Client: The target is CutA, a divalent-cation tolerance protein from Roseobacteraceae. Its site mixes small nonpolar side chains with charged groups, aromatic rings and exposed backbone. How does one minibinder satisfy such varied chemistry?

The target sequence: MTSLPIIDIWVNCPTVESADTISAALIAQRFVACANRYPAIQSSYRWQGTLEHEEEHPLLLKTRAALAQQAEDAIRALHPYDVPPIIRLNIDGANQDYIDWVYSVTREG

The starting binder: RRGRKEDLPILKYAFRDDDGEEVPATFRGFSSEEEMRAYYLRLLAEGKTVDEIYEESKDFAAIAPDALAALLRVLRQ

Co-folded model of the target and the binder:
Amino acid sequence: MTSLPIIDIWVNCPTVESADTISAALIAQRFVACANRYPAIQSSYRWQGTLEHEEEHPLLLKTRAALAQQAEDAIRALHPYDVPPIIRLNIDGANQDYIDWVYSVTREG
Amino acid sequence: RRGRKEDLPILKYAFRDDDGEEVPATFRGFSSEEEMRAYYLRLLAEGKTVDEIYEESKDFAAIAPDALAALLRVLRQ
Repeated sequence: MTSLPIIDIWVNCPTVESADTISAALIAQRFVACANRYPAIQSSYRWQGTLEHEEEHPLLLKTRAALAQQAEDAIRALHPYDVPPIIRLNIDGANQDYIDWVYSVTREG
Repeated sequence: RRGRKEDLPILKYAFRDDDGEEVPATFRGFSSEEEMRAYYLRLLAEGKTVDEIYEESKDFAAIAPDALAALLRVLRQ
């Protein structure tokens, strides 16, 4: 069996509640195989000339590559930001049994 | 602060498709199943296709395209 591409999707959420809502919905609908919610982080960025500091809650979501757009659409639908930071990260490789598991729990693209 | 949508209600919904499988969907902005049904039935009455409804609602409806097609068939009944 040749490699089956998988990706990470990184999204920062403003609250634990929003992160958990997104995680539960995407897993239940099989858009993603798993969600890792990280501890709160301090985000710093310049926005329209102002340096801003915000607490955020990152999610790392893993899925088959063909689902990337559908997963992003579902995240955007539930995310409380108008312009949410939804970043796709290519995965160069992983152990085959892990890849097989990801495909076994996600919908076909 | 990257822009913020209003704090809108989350509707967690599930229905049985034509094969009897339970299919979940989640919506941002509907307070009830009645409101969700009214929205989709209006779009169907306007003659919109499944694809048009998917594109129009994807900013608040977390539902796969095939799941949406199944939902719309159930709602017409």

Consultant: Every structure here, like every gain, loss or draw, is computed rather than measured. Initially, the binder's basic N-terminal loop lies by target E52, E56 and D82. Its second strand and the loop around position 62 meet the target's helices, and its D66 pairs with target R107.

Client: What about G to A at position 3, T to F at position 26 and R to F at position 28?

Consultant: This mutant is predicted to be severely damaging. Binder G3 originally shares a backbone hydrogen bond with target D82, while strand residues T26 and R28 rest against target L78. No reliable complex emerges afterward, and no single edit can be blamed.

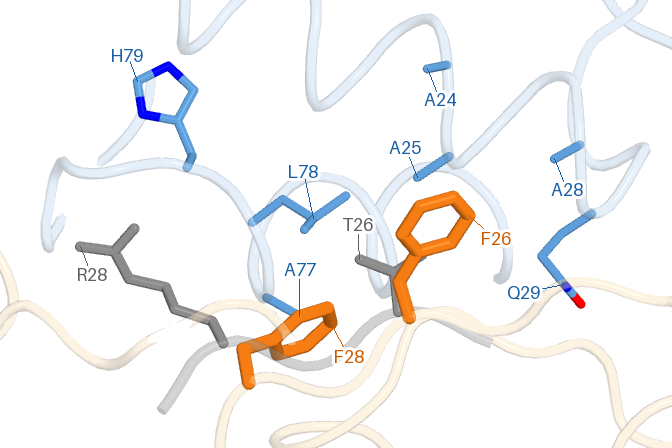
T to F at position 26 and R to F at position 28 near target A25 and L78, with old side chains gray, new ones orange and target residues blue. Throughout, dashed lines are the polar contacts of just the one model drawn; the text goes by what most predictions agree on, which may be fewer bonds.

Client: And A to P at position 61?

Consultant: The predicted effect is strongly negative. The loop alanine only grazes target A77, yet the mutant cannot be placed with confidence. Proline may restrict the loop's shape.

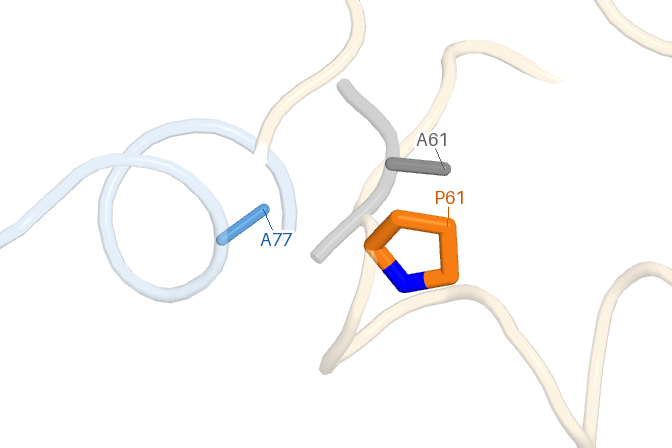
A to P at position 61 beside target A77, overlaid on the earlier pose.

Client: How about G to S at position 3 with K to R at position 5?

Consultant: The pair is predicted to improve binding and becomes the current lead. Binder S3 keeps the backbone bond to target D82 and adds packing there. Binder R5 hydrogen-bonds to the backbone of target A77, as well as R76 and H79, which lysine already reaches. Arginine's branched head may suit this cluster of carbonyls, though neither edit is isolated.

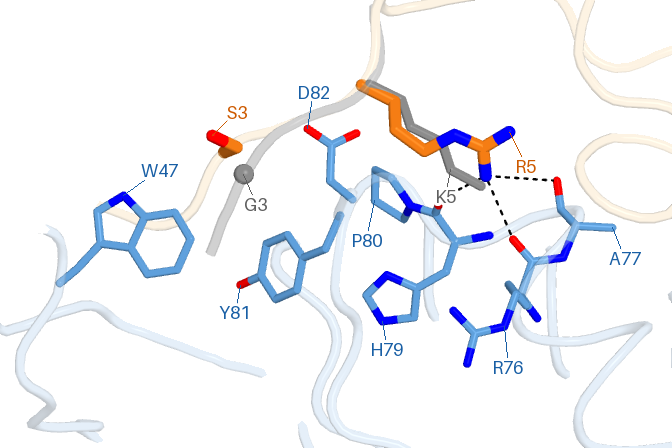
K to R at position 5 and G to S at position 3 near target R76, A77, H79 and D82.

Client: What of R to Y at position 2, R to E at position 4 and A to R at position 62?

Consultant: They are predicted to impair binding severely, leaving no dependable pose. In the current lead, binder R2 forms a salt bridge with target E56, R4 lies against target P14 and Y81, and A62 fits against target A74 and L78. Lost positive charge in the N-terminal loop or crowding at 62 could be responsible.

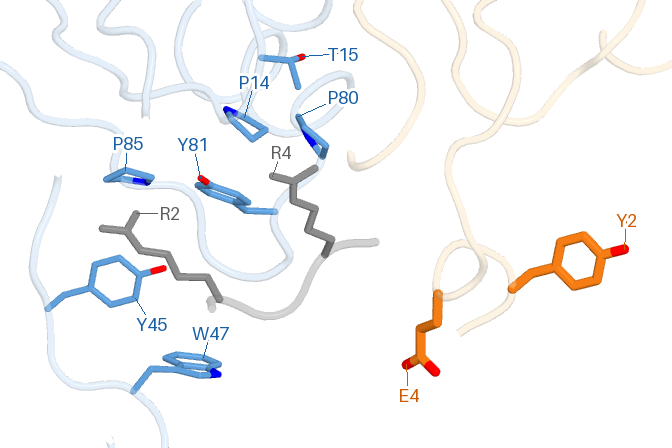
R to Y at position 2 and R to E at position 4 near target Y45 and Y81, overlaid on the earlier pose.

Client: And R to V at position 1, R to A at position 2 and R to M at position 5?

Consultant: This mutant underperforms badly in silico. Binder position 1 loses its backbone bonds to target W47 and E52, and position 2 loses the salt bridge to target E56. Methionine keeps only the backbone bond to target P80, its side chain being unable to donate hydrogen bonds. Together, these losses suggest that the loop depends on polar contacts.

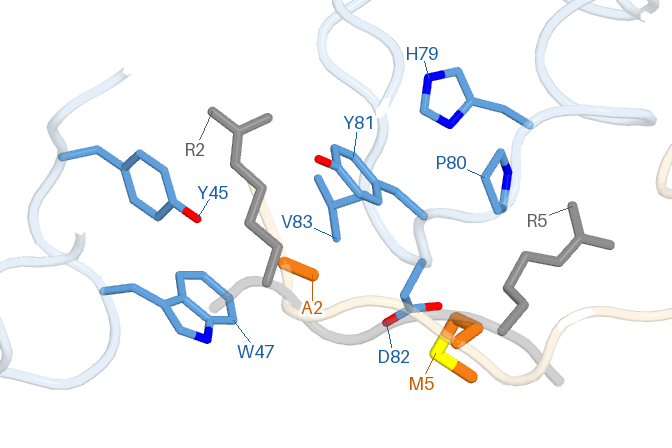
R to M at position 5 and R to A at position 2 near target Y45, P80 and Y81.

Client: What happens with T to I at position 26 and K to N at position 58?

Consultant: They are predicted to diminish binding greatly. Isoleucine covers target A25 and L78 as threonine does, and helix position 58 stays marginal to target D73. Binder Y54 loses its hydrogen bond to D73, but the contacts explain little of the drop.

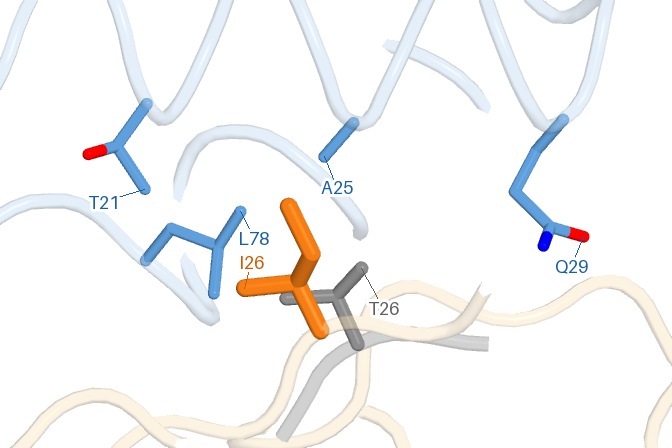
T to I at position 26 near target T21, A25 and L78.

Client: Consider R to Y at position 1, A to F at position 25 and A to F at position 62.

Consultant: The predicted effect is heavily negative, with no credible docking. Beforehand, binder R1 bonds through its backbone to target W47 and E52, and binder A25 skims target Q29. A ring may not fit where binder A62 meets target A74 and L78, though any of these edits could contribute.

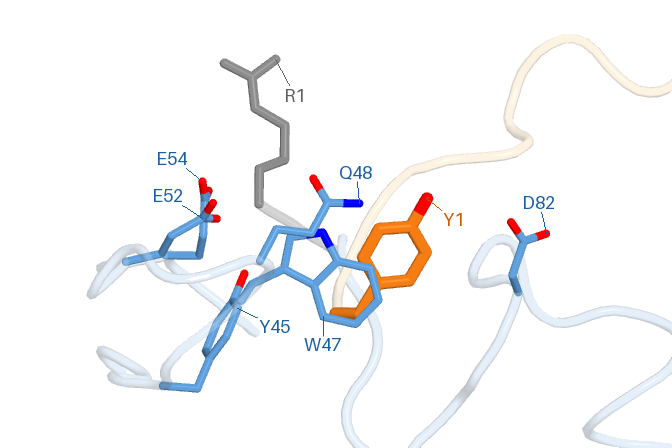
R to Y at position 1 near target W47 and E52, overlaid on the earlier pose.

Client: What about A to I at position 61?

Consultant: It is predicted to be highly damaging. Contact with target A77 stays faint, while binder I10 and T26 lose their packing against target T21 and A25, respectively. As with proline, a bulkier, less adaptable residue may disturb how this loop seats the binder.

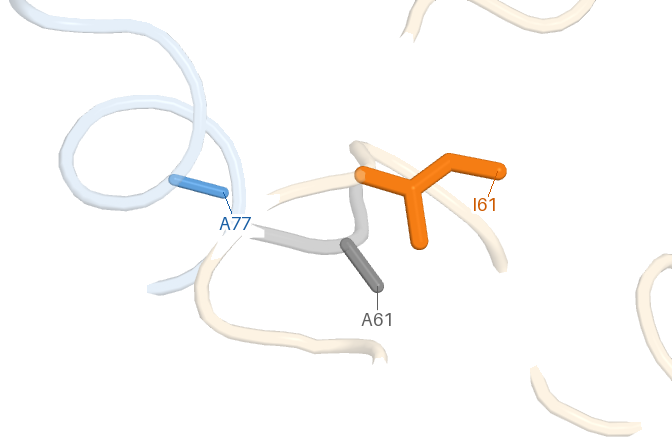
A to I at position 61 beside target A77.

Client: And I to T at position 63?

Consultant: It is predicted to impair binding sharply, and no trustworthy complex results. The isoleucine hardly reaches target Q29 and F31, so its nonpolar bulk may instead support the binder's own loop.

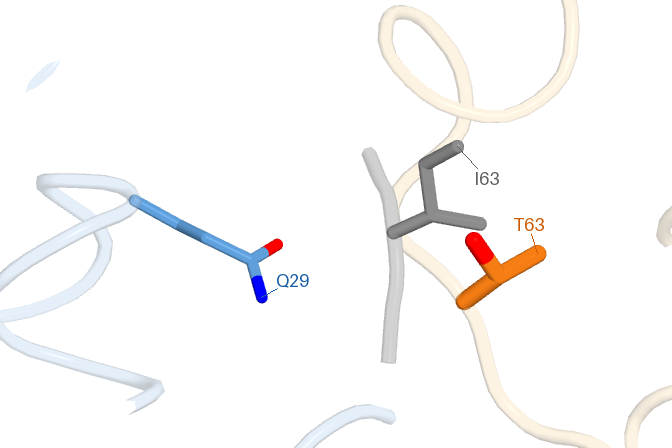
I to T at position 63 beside target Q29, overlaid on the earlier pose.

Client: How do P to I at position 24, T to P at position 26 and L to R at position 41 fare?

Consultant: They underperform by a wide margin in silico. Binder position 24 gives up its packing against target A28 and Q29, P26 still meets target A25 and L78, and helix position 41 has no lasting target contact. Proline in a strand, or a charge replacing leucine, might unsettle the fold.

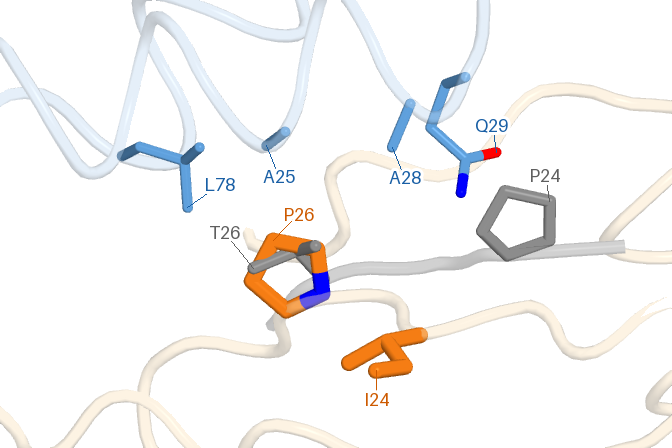
T to P at position 26 and P to I at position 24 near target A25, Q29 and L78.

Client: What about A to V at position 64?

Consultant: The predicted effect is strongly negative. Valine keeps the loop's contacts with target F31 and R107 and adds a backbone bond to target Q29, but binder R5 and Y54 lose hydrogen bonds to target A77 and D73, respectively. The added bulk may shift the whole binder.

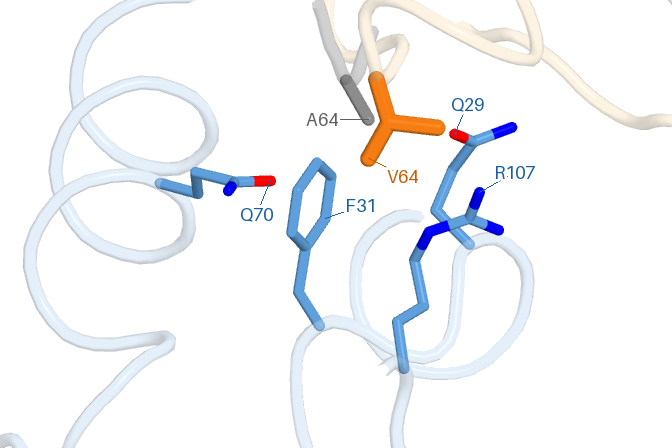
A to V at position 64 near target Q29, F31 and R107.

Client: And A to V at position 25 with F to N at position 60?

Consultant: The pair is predicted to be tolerated, and the current lead stays. Before and after, these positions merely brush target Q29 and A77, respectively, which may explain the indifference.

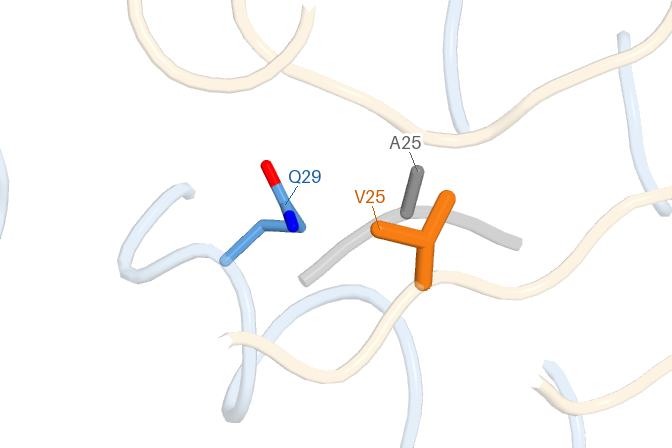
A to V at position 25 beside target Q29.

Client: What of R to I at position 4 and A to D at position 67?

Consultant: They are predicted to diminish binding. Binder position 4 lets go of target P14 and Y81. Helix residue D67 gains a salt bridge to target R107, but binder D66 loses its own, so the target arginine simply changes partners.

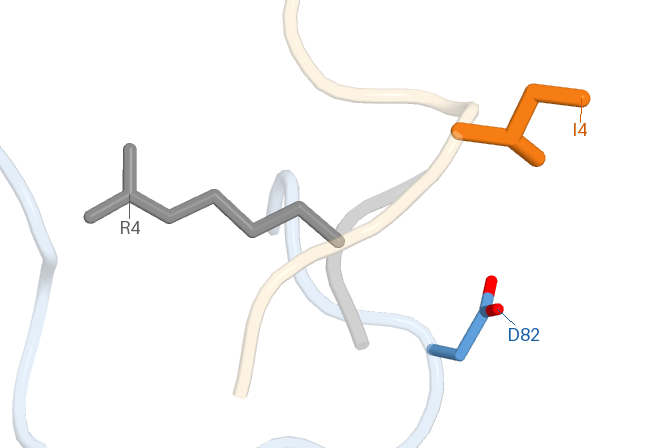
R to I at position 4 near target D82, with the old binder overlaid on the new pose.

Client: What about P to I at position 24 alone?

Consultant: It is predicted to be advantageous and joins the current lead. The strand residue trades packing against target A28 and Q29 for a backbone bond to Q29. Binder I63 and A64 also engage Q29, and binder K58 replaces Y54 as the partner of target D73. Similar shifts occur in unsuccessful mutants, so they don't fully explain the gain. The earlier failure containing this edit probably stems from its companions.

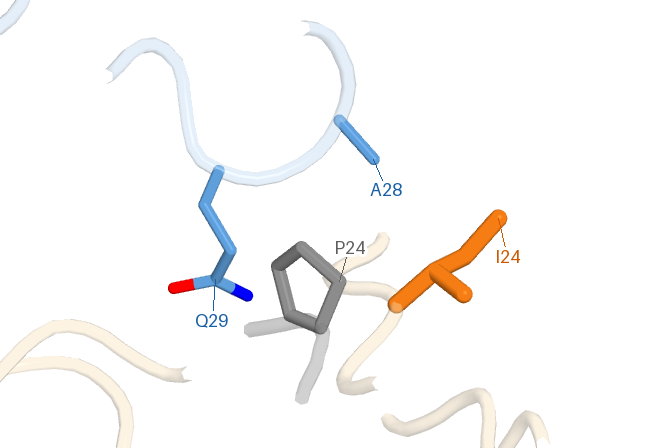
P to I at position 24 near target A28 and Q29.

Client: And R to K at position 1, I to A at position 24 and P to L at position 65?

Consultant: The predicted effect is neutral, so these are not kept. Binder K1 bonds to target W47 and E52, and binder A24 to target Q29, both through the backbone, which may leave some freedom in the side chains. Helix position 65 loses only a glancing contact with target Q70.

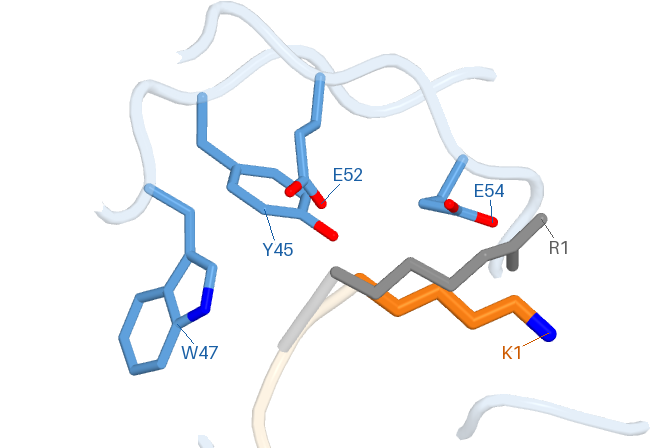
R to K at position 1 near target W47, E52 and E54.

Client: How about K to S at position 12?

Consultant: It is predicted to be tolerated, without displacing the current lead. This first-strand lysine scarcely reaches target A24, so serine's lack of contact apparently costs little.

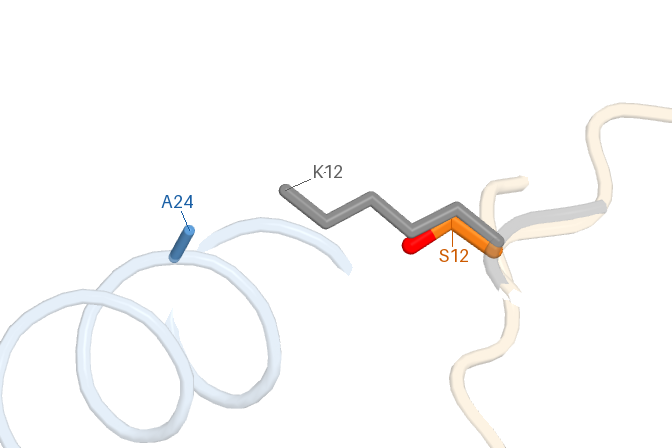
K to S at position 12 beside target A24.

Client: What about D to N at position 19, T to Y at position 26 and F to L at position 60?

Consultant: This mutant is predicted to boost binding and becomes the current lead. Binder Y26 extends threonine's footprint on target A25 and L78 to target T21 and A24, although binder I10 loses contact with T21. Loop positions 19 and 60 make little or no contact. A broad ring covering small helical side chains is the likeliest cause, but tyrosine is not tested alone.

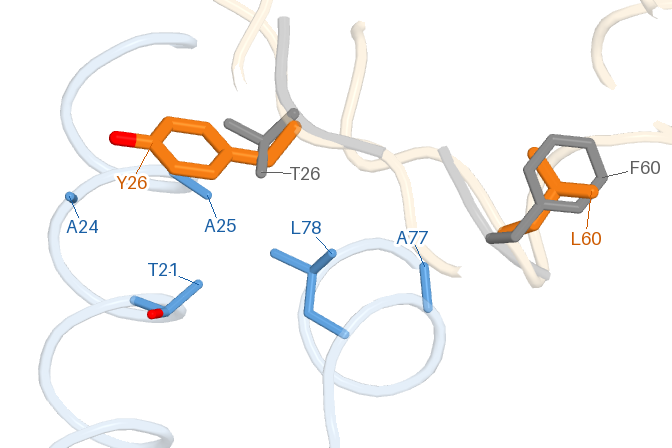
T to Y at position 26 and F to L at position 60 near target T21, A24, A25, A77 and L78.

Client: And R to N at position 1, R to L at position 5 and K to Y at position 58?

Consultant: That combination underperforms in silico. Binder position 1 loses its backbone bonds to target W47 and E52. Leucine meets target P80 but forfeits the hydrogen bond to the backbone of target R76, and tyrosine leans on target D73 without a salt bridge. Packing seems a poor substitute for these polar contacts.

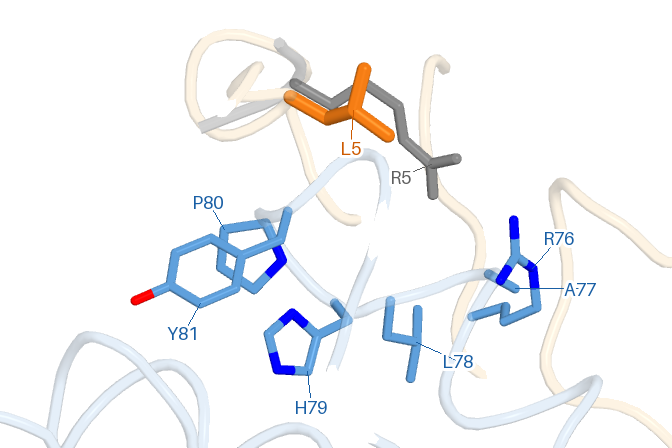
R to L at position 5 near target R76, H79 and P80.

Client: Which design is best overall?

Consultant: The one carrying S3, R5, N19, I24, Y26 and L60, which far outperforms the start in silico and has a confidently predicted interface: RRSRREDLPILKYAFRDDNGEEVIAYFRGFSSEEEMRAYYLRLLAEGKTVDEIYEESKDLAAIAPDALAALLRVLRQ

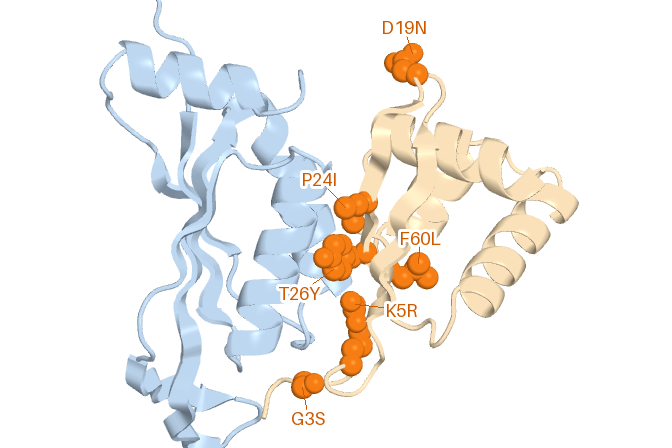
The final complex, with the target pale blue, the binder pale orange and side chains differing from the start as orange spheres.

Client: So what does this target want from a binder?

Consultant: The predictions favor a basic N-terminal loop, with binder R2 and R4 pairing with target E56 and D82, and binder S3 and R5 donating hydrogen bonds to the target's backbone. On the binder's strand, they favor isoleucine or alanine at 24 beside target Q29, and tyrosine at 26 across target T21, A24, A25 and L78, with binder R28 also against L78. Binder K58 and D66 supply opposite charges for target D73 and R107.

They also favor keeping binder 61, 62 and 64 small and 63 hydrophobic. They argue against bulk at those alanines, proline at 61 and stripping the N-terminal arginines, although the evidence for position 62 and the arginines comes only from combined edits.